Fitting a minibinder to a helical surface of YttP

A protein surface that mixes nonpolar side chains with hydroxyl and charged groups poses a double problem: a partner must cover the nonpolar parts without stranding the polar ones away from water. The helical site on YttP, a probable HTH-type transcriptional regulator from Bacillus subtilis, presented this problem to an 83-residue minibinder. The structures and binding effects described here were computed, not measured, and may be mistaken.

Target sequence: MKVSTKDKIIESAVMLFNQKGFSGTSVREIAKSADVNVAHISYYFKGKGGLMEHLVSEFYEGYSKTLETAASNISTQSTQEQLLQLVFDILSYQHNHRQLTRFVYREVTIDSTLIREIMSTYLMKEKYIFQLIIEEGEKQREYLTLPLPHFILQLKSLLMMPYLQPQYISEVLYMQPHEPYFYKMYFEEIKIWIRSVFRTGDVALTN

Starting binder: GMTPAEMGREQLRNAGKMSPEEKAALKREARRIRRRFRRAIRERGGPPTEQEEDEDTLLSLMILADGSENMIRLIEAPLERME

Co-folded model of the target and the binder:
Amino acid sequence: MKVSTKDKIIESAVMLFNQKGFSGTSVREIAKSADVNVAHISYYFKGKGGLMEHLVSEFYEGYSKTLETAASNISTQSTQEQLLQLVFDILSYQHNHRQLTRFVYREVTIDSTLIREIMSTYLMKEKYIFQLIIEEGEKQREYLTLPLPHFILQLKSLLMMPYLQPQYISEVLYMQPHEPYFYKMYFEEIKIWIRSVFRTGDVALTN
Amino acid sequence: GMTPAEMGREQLRNAGKMSPEEKAALKREARRIRRRFRRAIRERGGPPTEQEEDEDTLLSLMILADGSENMIRLIEAPLERME
């Protein structure tokens, strides 16, 4: 399959941003690594900032598809099972796009108004889909035991941690976070936590 | 201009019938309105009202809409709450 000039630029940018940081990477270095004229980066992306905007949008577009799939399946199984499937799909997505995930979680700052706008747009959709899942759970008598915003904060922290602290995981905890076995084993631990924050409506109080 | 709810209903009514230029124009307007709403909420301080959250949710979904059945269903739910 033919790799476009735009794709060559994207691949080189993600690699260099992860290697040297966003601030430490120049447009000229990206062009050299991609074997393209530096003018192509201006033409396709409007420079390094526009390239960051594209990468953030690309990540959240794929991330958002896992959420859409979960939303399309609401009420087809228990709420907890639906949520577990969503979490597994997110972990799988992050693993299969690990360099882009690492870039977004570690290197993207909120200093740009446009970056904040892009991220908040996708993350409002995420919050809404979690809200729909939790509301369906209430119909199924499966109740979240903490406020939804705090559940989201805790879940998101768990999902991001392997990309924020990979050296801690490998050098102190002796697990290999970039290997496929890791996210599968990590999912089993997240599953235990998810089940612990739900309560079924099965206890009646009698005098 | 149109309210967020009116824009959402228009987007749903014309799903699959809008030109690329019309789709882009609707999304630009949704982004413009959303920026204004979010700025106003932050300047006022305190948490948004339920209606303000519903409008921010609706505008966000409209900006991301691709015409798929999944996105259509996601947009319908907040519109029902805003009635």

In the starting model, the binder's second helix set Arg34 against target Ser120 and Thr121, and Arg35 against target Glu117. Its third helix lay along the target from Thr121 to Tyr128, and its fourth reached target Glu68, Lys125, Tyr128, Ile129 and Glu135.

The first trial placed Arg31→Asp/Arg34→Leu/Met71→Asp/Ala77→Asn on the binder, and predicted binding fell far below that of the start. No reliable pose emerged. Leucine could not replace the hydrogen bonds from Arg34 to target Ser120 and Thr121, and the new aspartates occupied positions that had faced target Glu117 and Glu68. Lost bonds and charge repulsion may both have contributed.

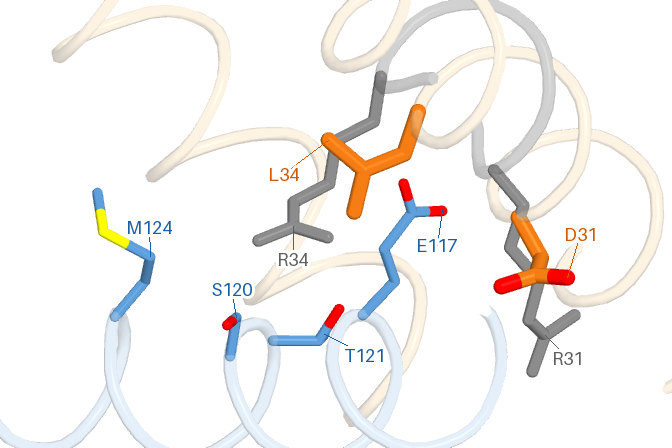
Binder edits Arg34→Leu and Arg31→Asp with target Glu117, Ser120, Thr121 and Met124, showing old side chains in gray, new ones in orange and target residues in blue. Here and below, any dashes link polar atoms that lie close in one sampled model; only those that persist from model to model count as bonds in the text.

Introduced into the starting design, Glu53→Asp produced a large loss in predicted binding. Glu53, in the binder's third helix, had formed a salt bridge with target Lys127, and after the edit the binder's placement became uncertain. Aspartate kept the charge with a shorter reach, which may have mattered in this particular design.

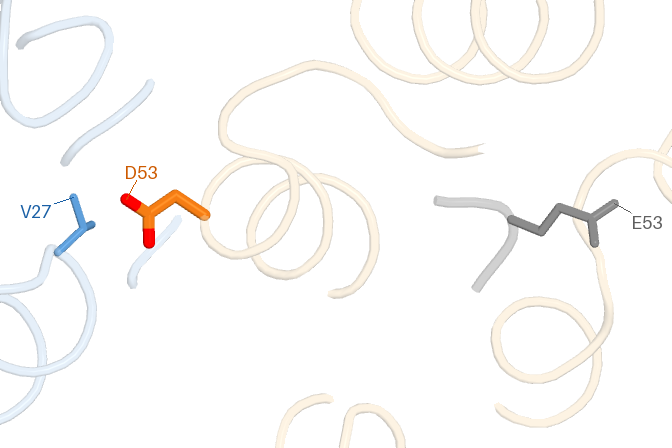
Binder edit Glu53→Asp with target Val27, the old binder superimposed on the new pose.

Against the target, Arg34→Gln made for a far worse predicted binder. Arginine had lain against target Thr121 and hydrogen-bonded to it and to Ser120, whereas the shorter glutamine only grazed Thr121. New hydrogen bonds from binder Arg38 to target Ser120, and from binder Arg73 to the backbone of target Ala71, apparently did not compensate.

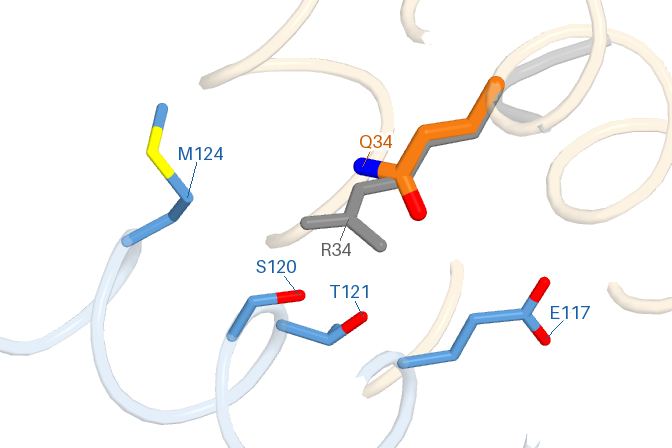
Binder edit Arg34→Gln with target Glu117, Ser120, Thr121 and Met124.

The binder was next altered by Arg34→Tyr/Met71→Tyr, and its modelled grip loosened greatly. Tyr34 rested on target Glu117 and Thr121 and hydrogen-bonded to Ser120, but Tyr71, in the fourth helix, gave up methionine's contacts with target Glu68 and Lys125. Binder Arg31 paired with target Glu117 as binder Arg35 ceased to pack there. Neither tyrosine could be blamed separately.

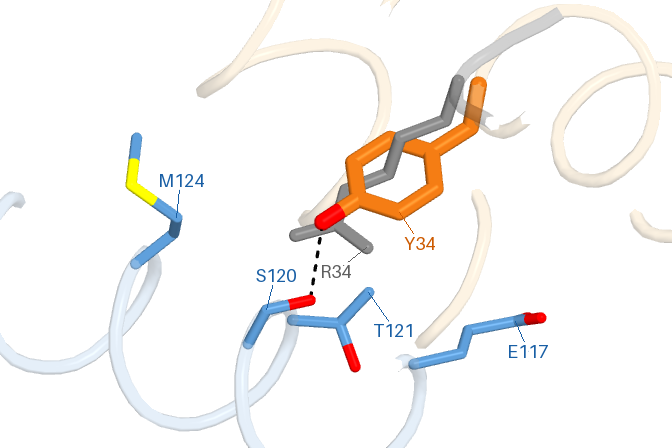
Binder edit Arg34→Tyr with target Glu117, Ser120, Thr121 and Met124.

When Asp56→Phe/Ser60→Trp/Leu64→Lys/Asn70→Tyr was tried, computed binding dropped steeply, and the complex had no dependable arrangement. Binder Asp56 had touched target Met124, Ser60 had sat against target Thr121, and Leu64 had nestled among target Thr121, Tyr122 and Lys125. Large rings and a new positive charge probably suited this close-fitting face poorly.

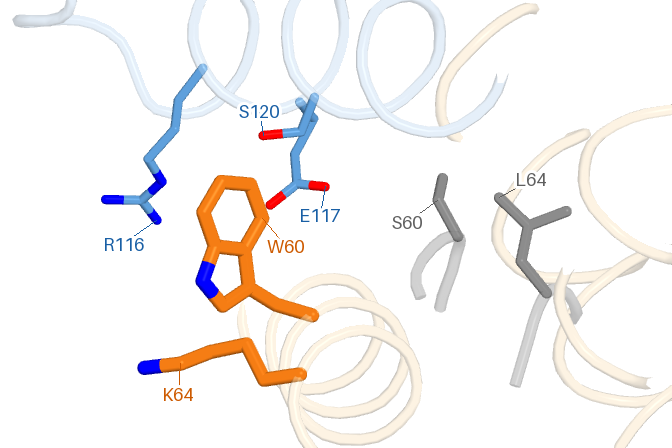
Binder edits Ser60→Trp and Leu64→Lys with target Arg116, Glu117 and Ser120, the old binder superimposed on the new pose.

With Arg35→Tyr/Ser60→Thr/Asn70→Tyr/Arg81→Gln on the binder, predicted binding was far down on the start, and the pose could not be trusted. The edits removed the charges by which binder Arg35 and Arg81 had paired with target Glu117 and Glu135. Losing salt bridges at opposite ends of the site was a plausible cause, though not an isolated one.

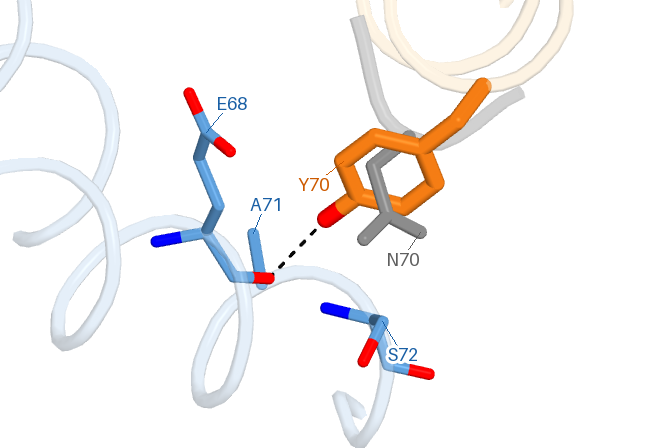
Binder edit Asn70→Tyr with target Glu68, Ala71 and Ser72.

Introduced into the starting design, Asp54→Gln/Met71→Ser produced a slight gain in predicted binding. Binder position 54, in the third helix, made no lasting target contact in either form. Ser71 merely brushed target Glu68, where methionine had packed against Glu68 and Lys125. The contacts did not explain the gain, but both edits were carried forward in the best design so far.

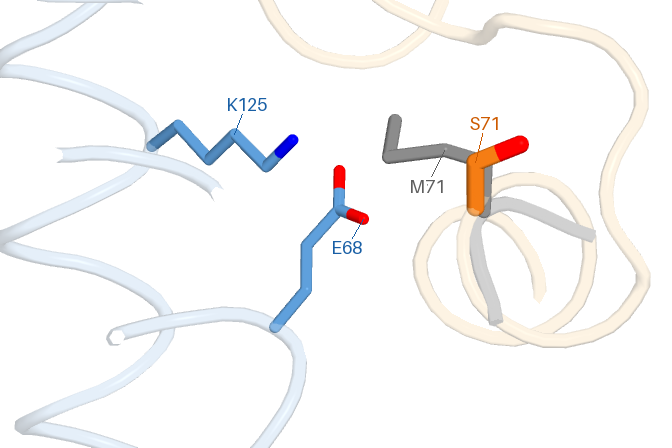
Binder edit Met71→Ser with target Glu68 and Lys125.

Against the target, Arg34→His/Leu74→Trp made for a much poorer predicted binder than that design. In the fourth helix, Trp74 kept leucine's contact with target Ile129 and spread onto Glu68 and Ala71. His34, however, lost the hydrogen bonds to target Ser120 and Thr121, and a salt bridge from binder Asp66 to target Lys65 disappeared. These polar losses may have outweighed the broader packing.

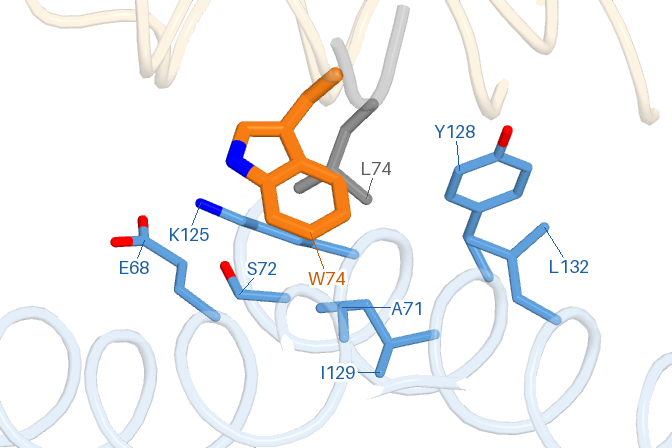
Binder edit Leu74→Trp with target Glu68, Ala71, Ser72, Lys125, Tyr128, Ile129 and Leu132.

The binder was then altered by Arg34→Gln/Arg73→Asn/Ala77→Thr/Pro78→Leu, and its predicted grip tightened slightly. Leu78 packed against target Tyr128, as proline had, and added a backbone hydrogen bond to it. Binder Leu74 and Arg81 gained packing on target Tyr128 and Leu132 respectively, while contacts at positions 73 and 77 were unchanged. Gln34 kept a hydrogen bond to target Thr121, leaving Ser120 to binder Arg38. Replacing proline may have let the fourth helix settle better, although no edit was isolated. All four were kept.

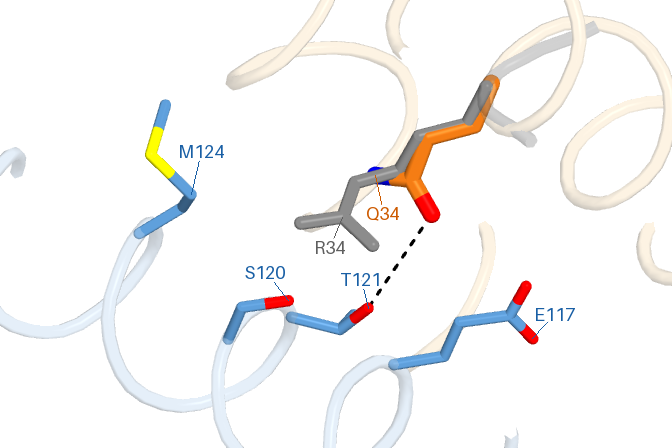
Binder edit Arg34→Gln beside target Glu117, Ser120, Thr121 and Met124.

When Met2→Gln/Ile41→Leu was tried, modelled binding held about steady. Neither binder position, one in the opening loop and one in the second helix, engaged the target before or after. Elsewhere, binder Leu74 gained a backbone hydrogen bond to target Tyr128, and binder Arg35 lost its packing on target Glu117. The edits were not retained.

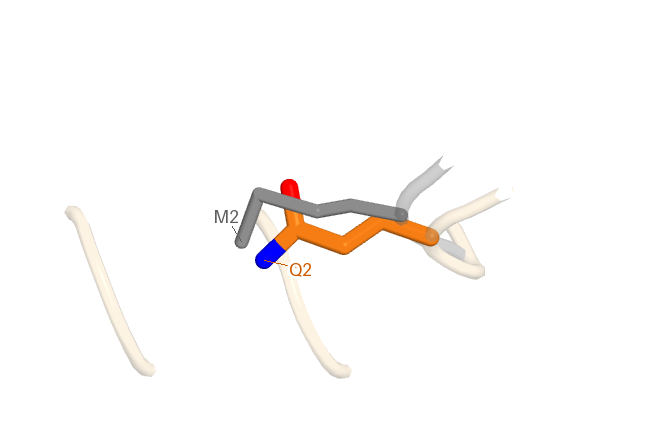
Binder edit Met2→Gln, with no target residue near enough to be drawn.

With Ser60→Trp/Leu64→Thr on the binder, predicted binding fell far below the best design so far, and no credible pose remained. Tryptophan put a bulky ring where serine had met target Thr121, while threonine offered less nonpolar surface than leucine to target Thr121, Tyr122 and Lys125. Crowding, lost packing or both could have unseated the third helix.

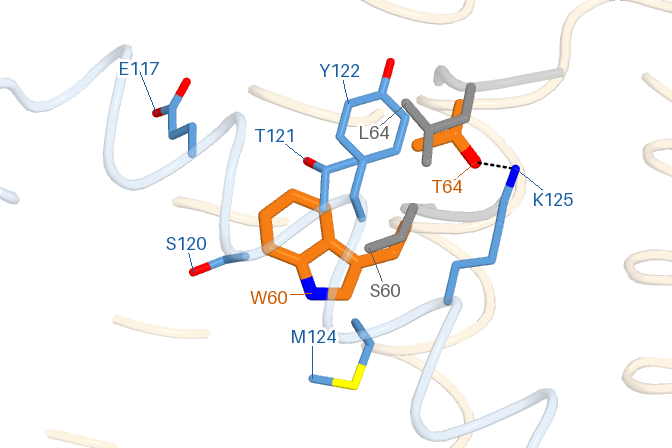
Binder edits Leu64→Thr and Ser60→Trp with target Glu117, Ser120, Thr121, Tyr122, Met124 and Lys125.

Introduced into the best design so far, Thr57→Leu/Leu61→Val/Asn70→His/Leu74→Met produced a large loss in computed binding. Leu57 added contact with target Met124, Met74 added target Lys125, and His70 stayed on target Glu68. The shorter Val61, however, no longer reached target Lys125 and Tyr128. The binder also lost its salt bridge to target Lys127, its backbone hydrogen bond to Tyr128 and its packing on Leu132, suggesting that central repacking had disturbed the edges.

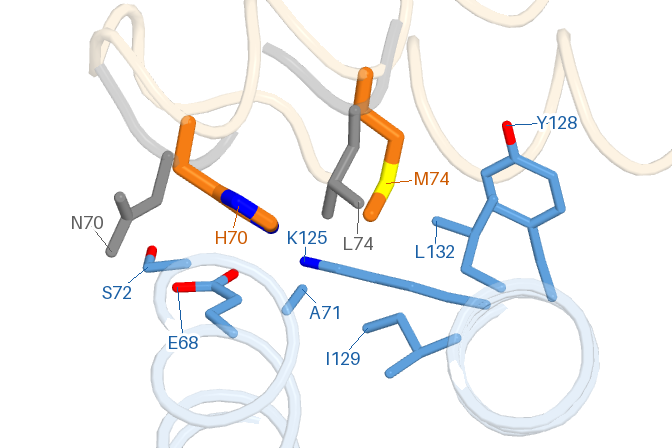
Binder edits Leu74→Met and Asn70→His with target Glu68, Ala71, Ser72, Lys125, Tyr128, Ile129 and Leu132.

Against the target, Gln34→Arg made for a better predicted binder and was carried forward. The restored arginine lay on target Thr121 and hydrogen-bonded to both Ser120 and Thr121, while binder Arg38 released Ser120. This lone edit suggested that a long side chain ending in hydrogen-bond donors suited these hydroxyl-bearing residues, and that the ninth trial's gain had come despite its glutamine.

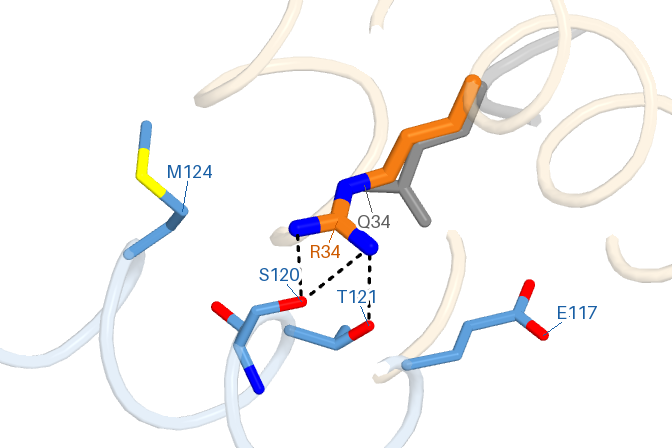
Binder edit Gln34→Arg with target Glu117, Ser120, Thr121 and Met124.

The binder was altered by Arg34→Gln/Glu53→Asp, and its predicted grip stayed much as it was. Asp53 maintained the salt bridge to target Lys127, Gln34 bonded to target Thr121, and binder Arg38 again took up target Ser120. The contacts did not explain why glutamine carried no clear cost here, so arginine's advantage appeared to depend on context. Neither edit was kept.

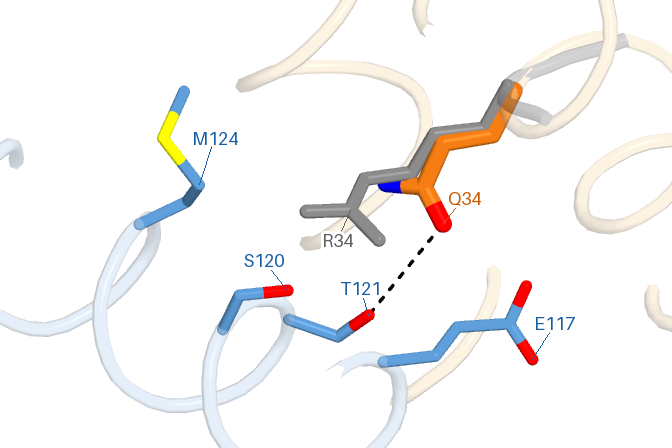
Binder edit Arg34→Gln, drawn with target Glu117, Ser120, Thr121 and Met124.

When Thr57→Val/Asn70→Tyr was tried, modelled binding dropped. Val57 still touched target Tyr128, and Tyr70 extended from target Glu68 onto Ser72. Asp66, in a binder loop, lost its salt bridge with target Lys65 and lay near the like charge of target Glu61. That less favorable setting may have cost more than the ring supplied.

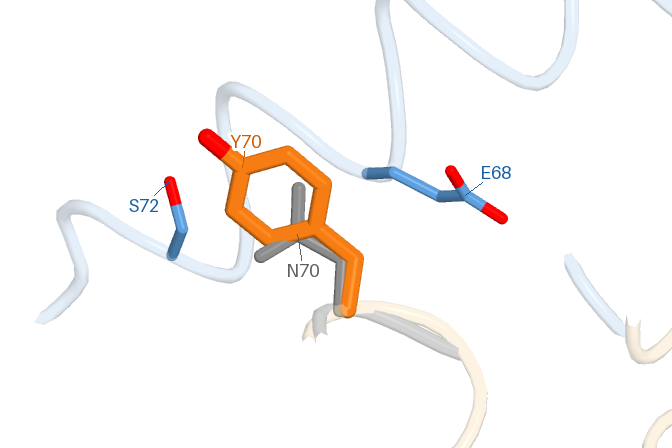
Binder edit Asn70→Tyr with target Glu68 and Ser72.

With Arg34→Asn/Arg38→Tyr/Leu74→Phe/Leu78→Ile on the binder, predicted binding was down sharply, and the pose was unresolved. The edits removed both Arg34 and Arg38, its occasional substitute at target Ser120. They also replaced the leucines covering target Tyr128 and Ile129 with differently shaped side chains. Either region could have accounted for the loss.

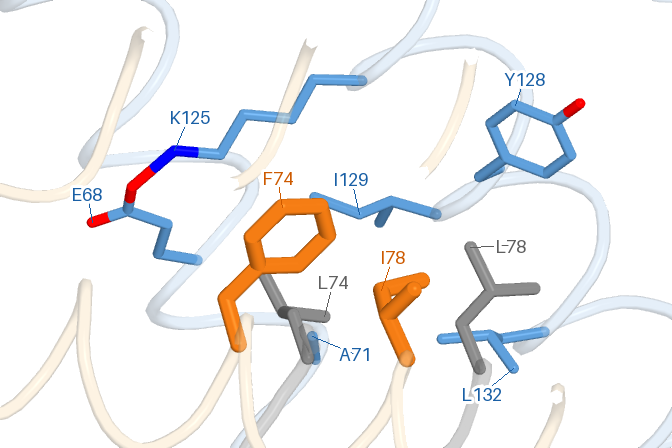
Binder edits Leu74→Phe and Leu78→Ile with target Glu68, Ala71, Lys125, Tyr128, Ile129 and Leu132.

Introduced alone into the best design so far, Glu53→Asp produced essentially no net change in predicted binding and was not kept. Aspartate still paired with target Lys127. Binder Arg34 gained packing on target Ser120, while binder Asp66 lost its bridge to target Lys65. The same edit had been very costly in the starting model, so the intervening changes had perhaps made the interface more tolerant.

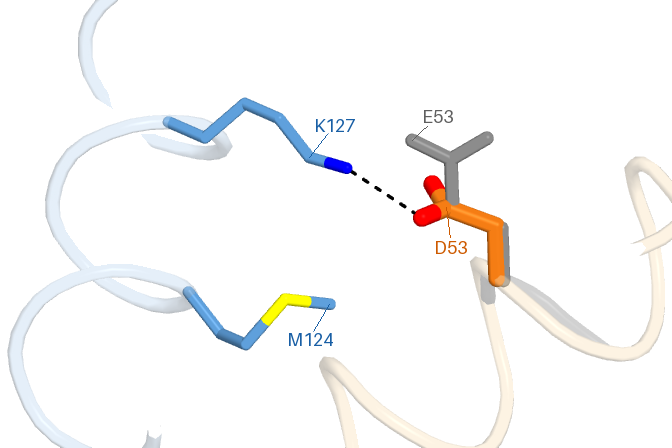
Binder edit Glu53→Asp with target Met124 and Lys127.

Against the target, Gly1→Glu/Asp56→Glu made for a binder of about the same predicted strength, and the edits were not adopted. Binder position 1 stayed out of the interface, and Glu56 rested on target Met124 as aspartate had. Binder Arg34 gained packing on target Ser120, possibly offset by binder Arg38 and Arg42 lying near the positive charge of target Arg116.

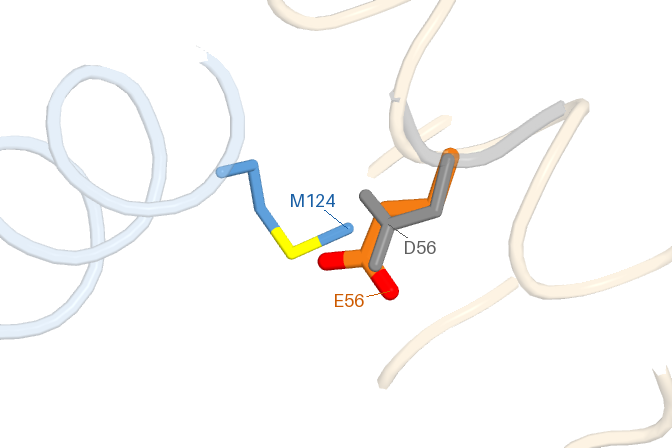
Binder edit Asp56→Glu with target Met124.

The best design overall came from the thirteenth trial. It carried Asp54→Gln/Met71→Ser/Arg73→Asn/Ala77→Thr/Pro78→Leu, had a confidently modelled interface, and was predicted to bind far better than the start.

Final binder: GMTPAEMGREQLRNAGKMSPEEKAALKREARRIRRRFRRAIRERGGPPTEQEEQEDTLLSLMILADGSENSINLIETLLERME

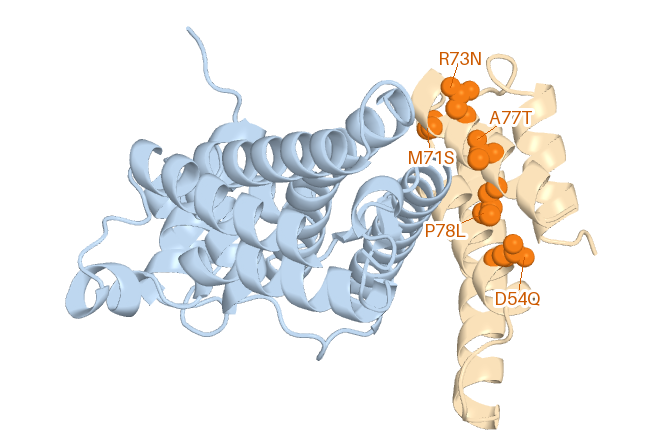
The whole final complex, with the target in pale blue, the binder in pale orange and side chains that differ from the start as orange spheres.

The predictions favored a binder that covered target Thr121, Tyr122, Lys125, Tyr128 and Ile129 with aliphatic side chains: leucines at binder positions 61, 64, 74 and 78 and isoleucine at 63, alongside a small serine at 60. Arginine at binder position 34 was the most dependable partner for target Ser120 and Thr121, although glutamine sufficed in some settings. Complementary charges surrounded this core, with binder Arg35, Glu53, Asp66 and Arg81 meeting target Glu117, Lys127, Lys65 and Glu135 respectively. In the final design, either acidic side chain served at binder position 53 or 56.

The predictions disfavored designs with bulk at binder position 60, a polar residue at 64, a shorter side chain at 61, aromatic rings at 70, 71 or 74, or neutral replacements for Arg35 and Arg81. Those changes were all made in combination with others, so each was a warning and not a proven cause. On the whole, the models preferred a close aliphatic fit with its polar pairings intact to extra contact from larger side chains.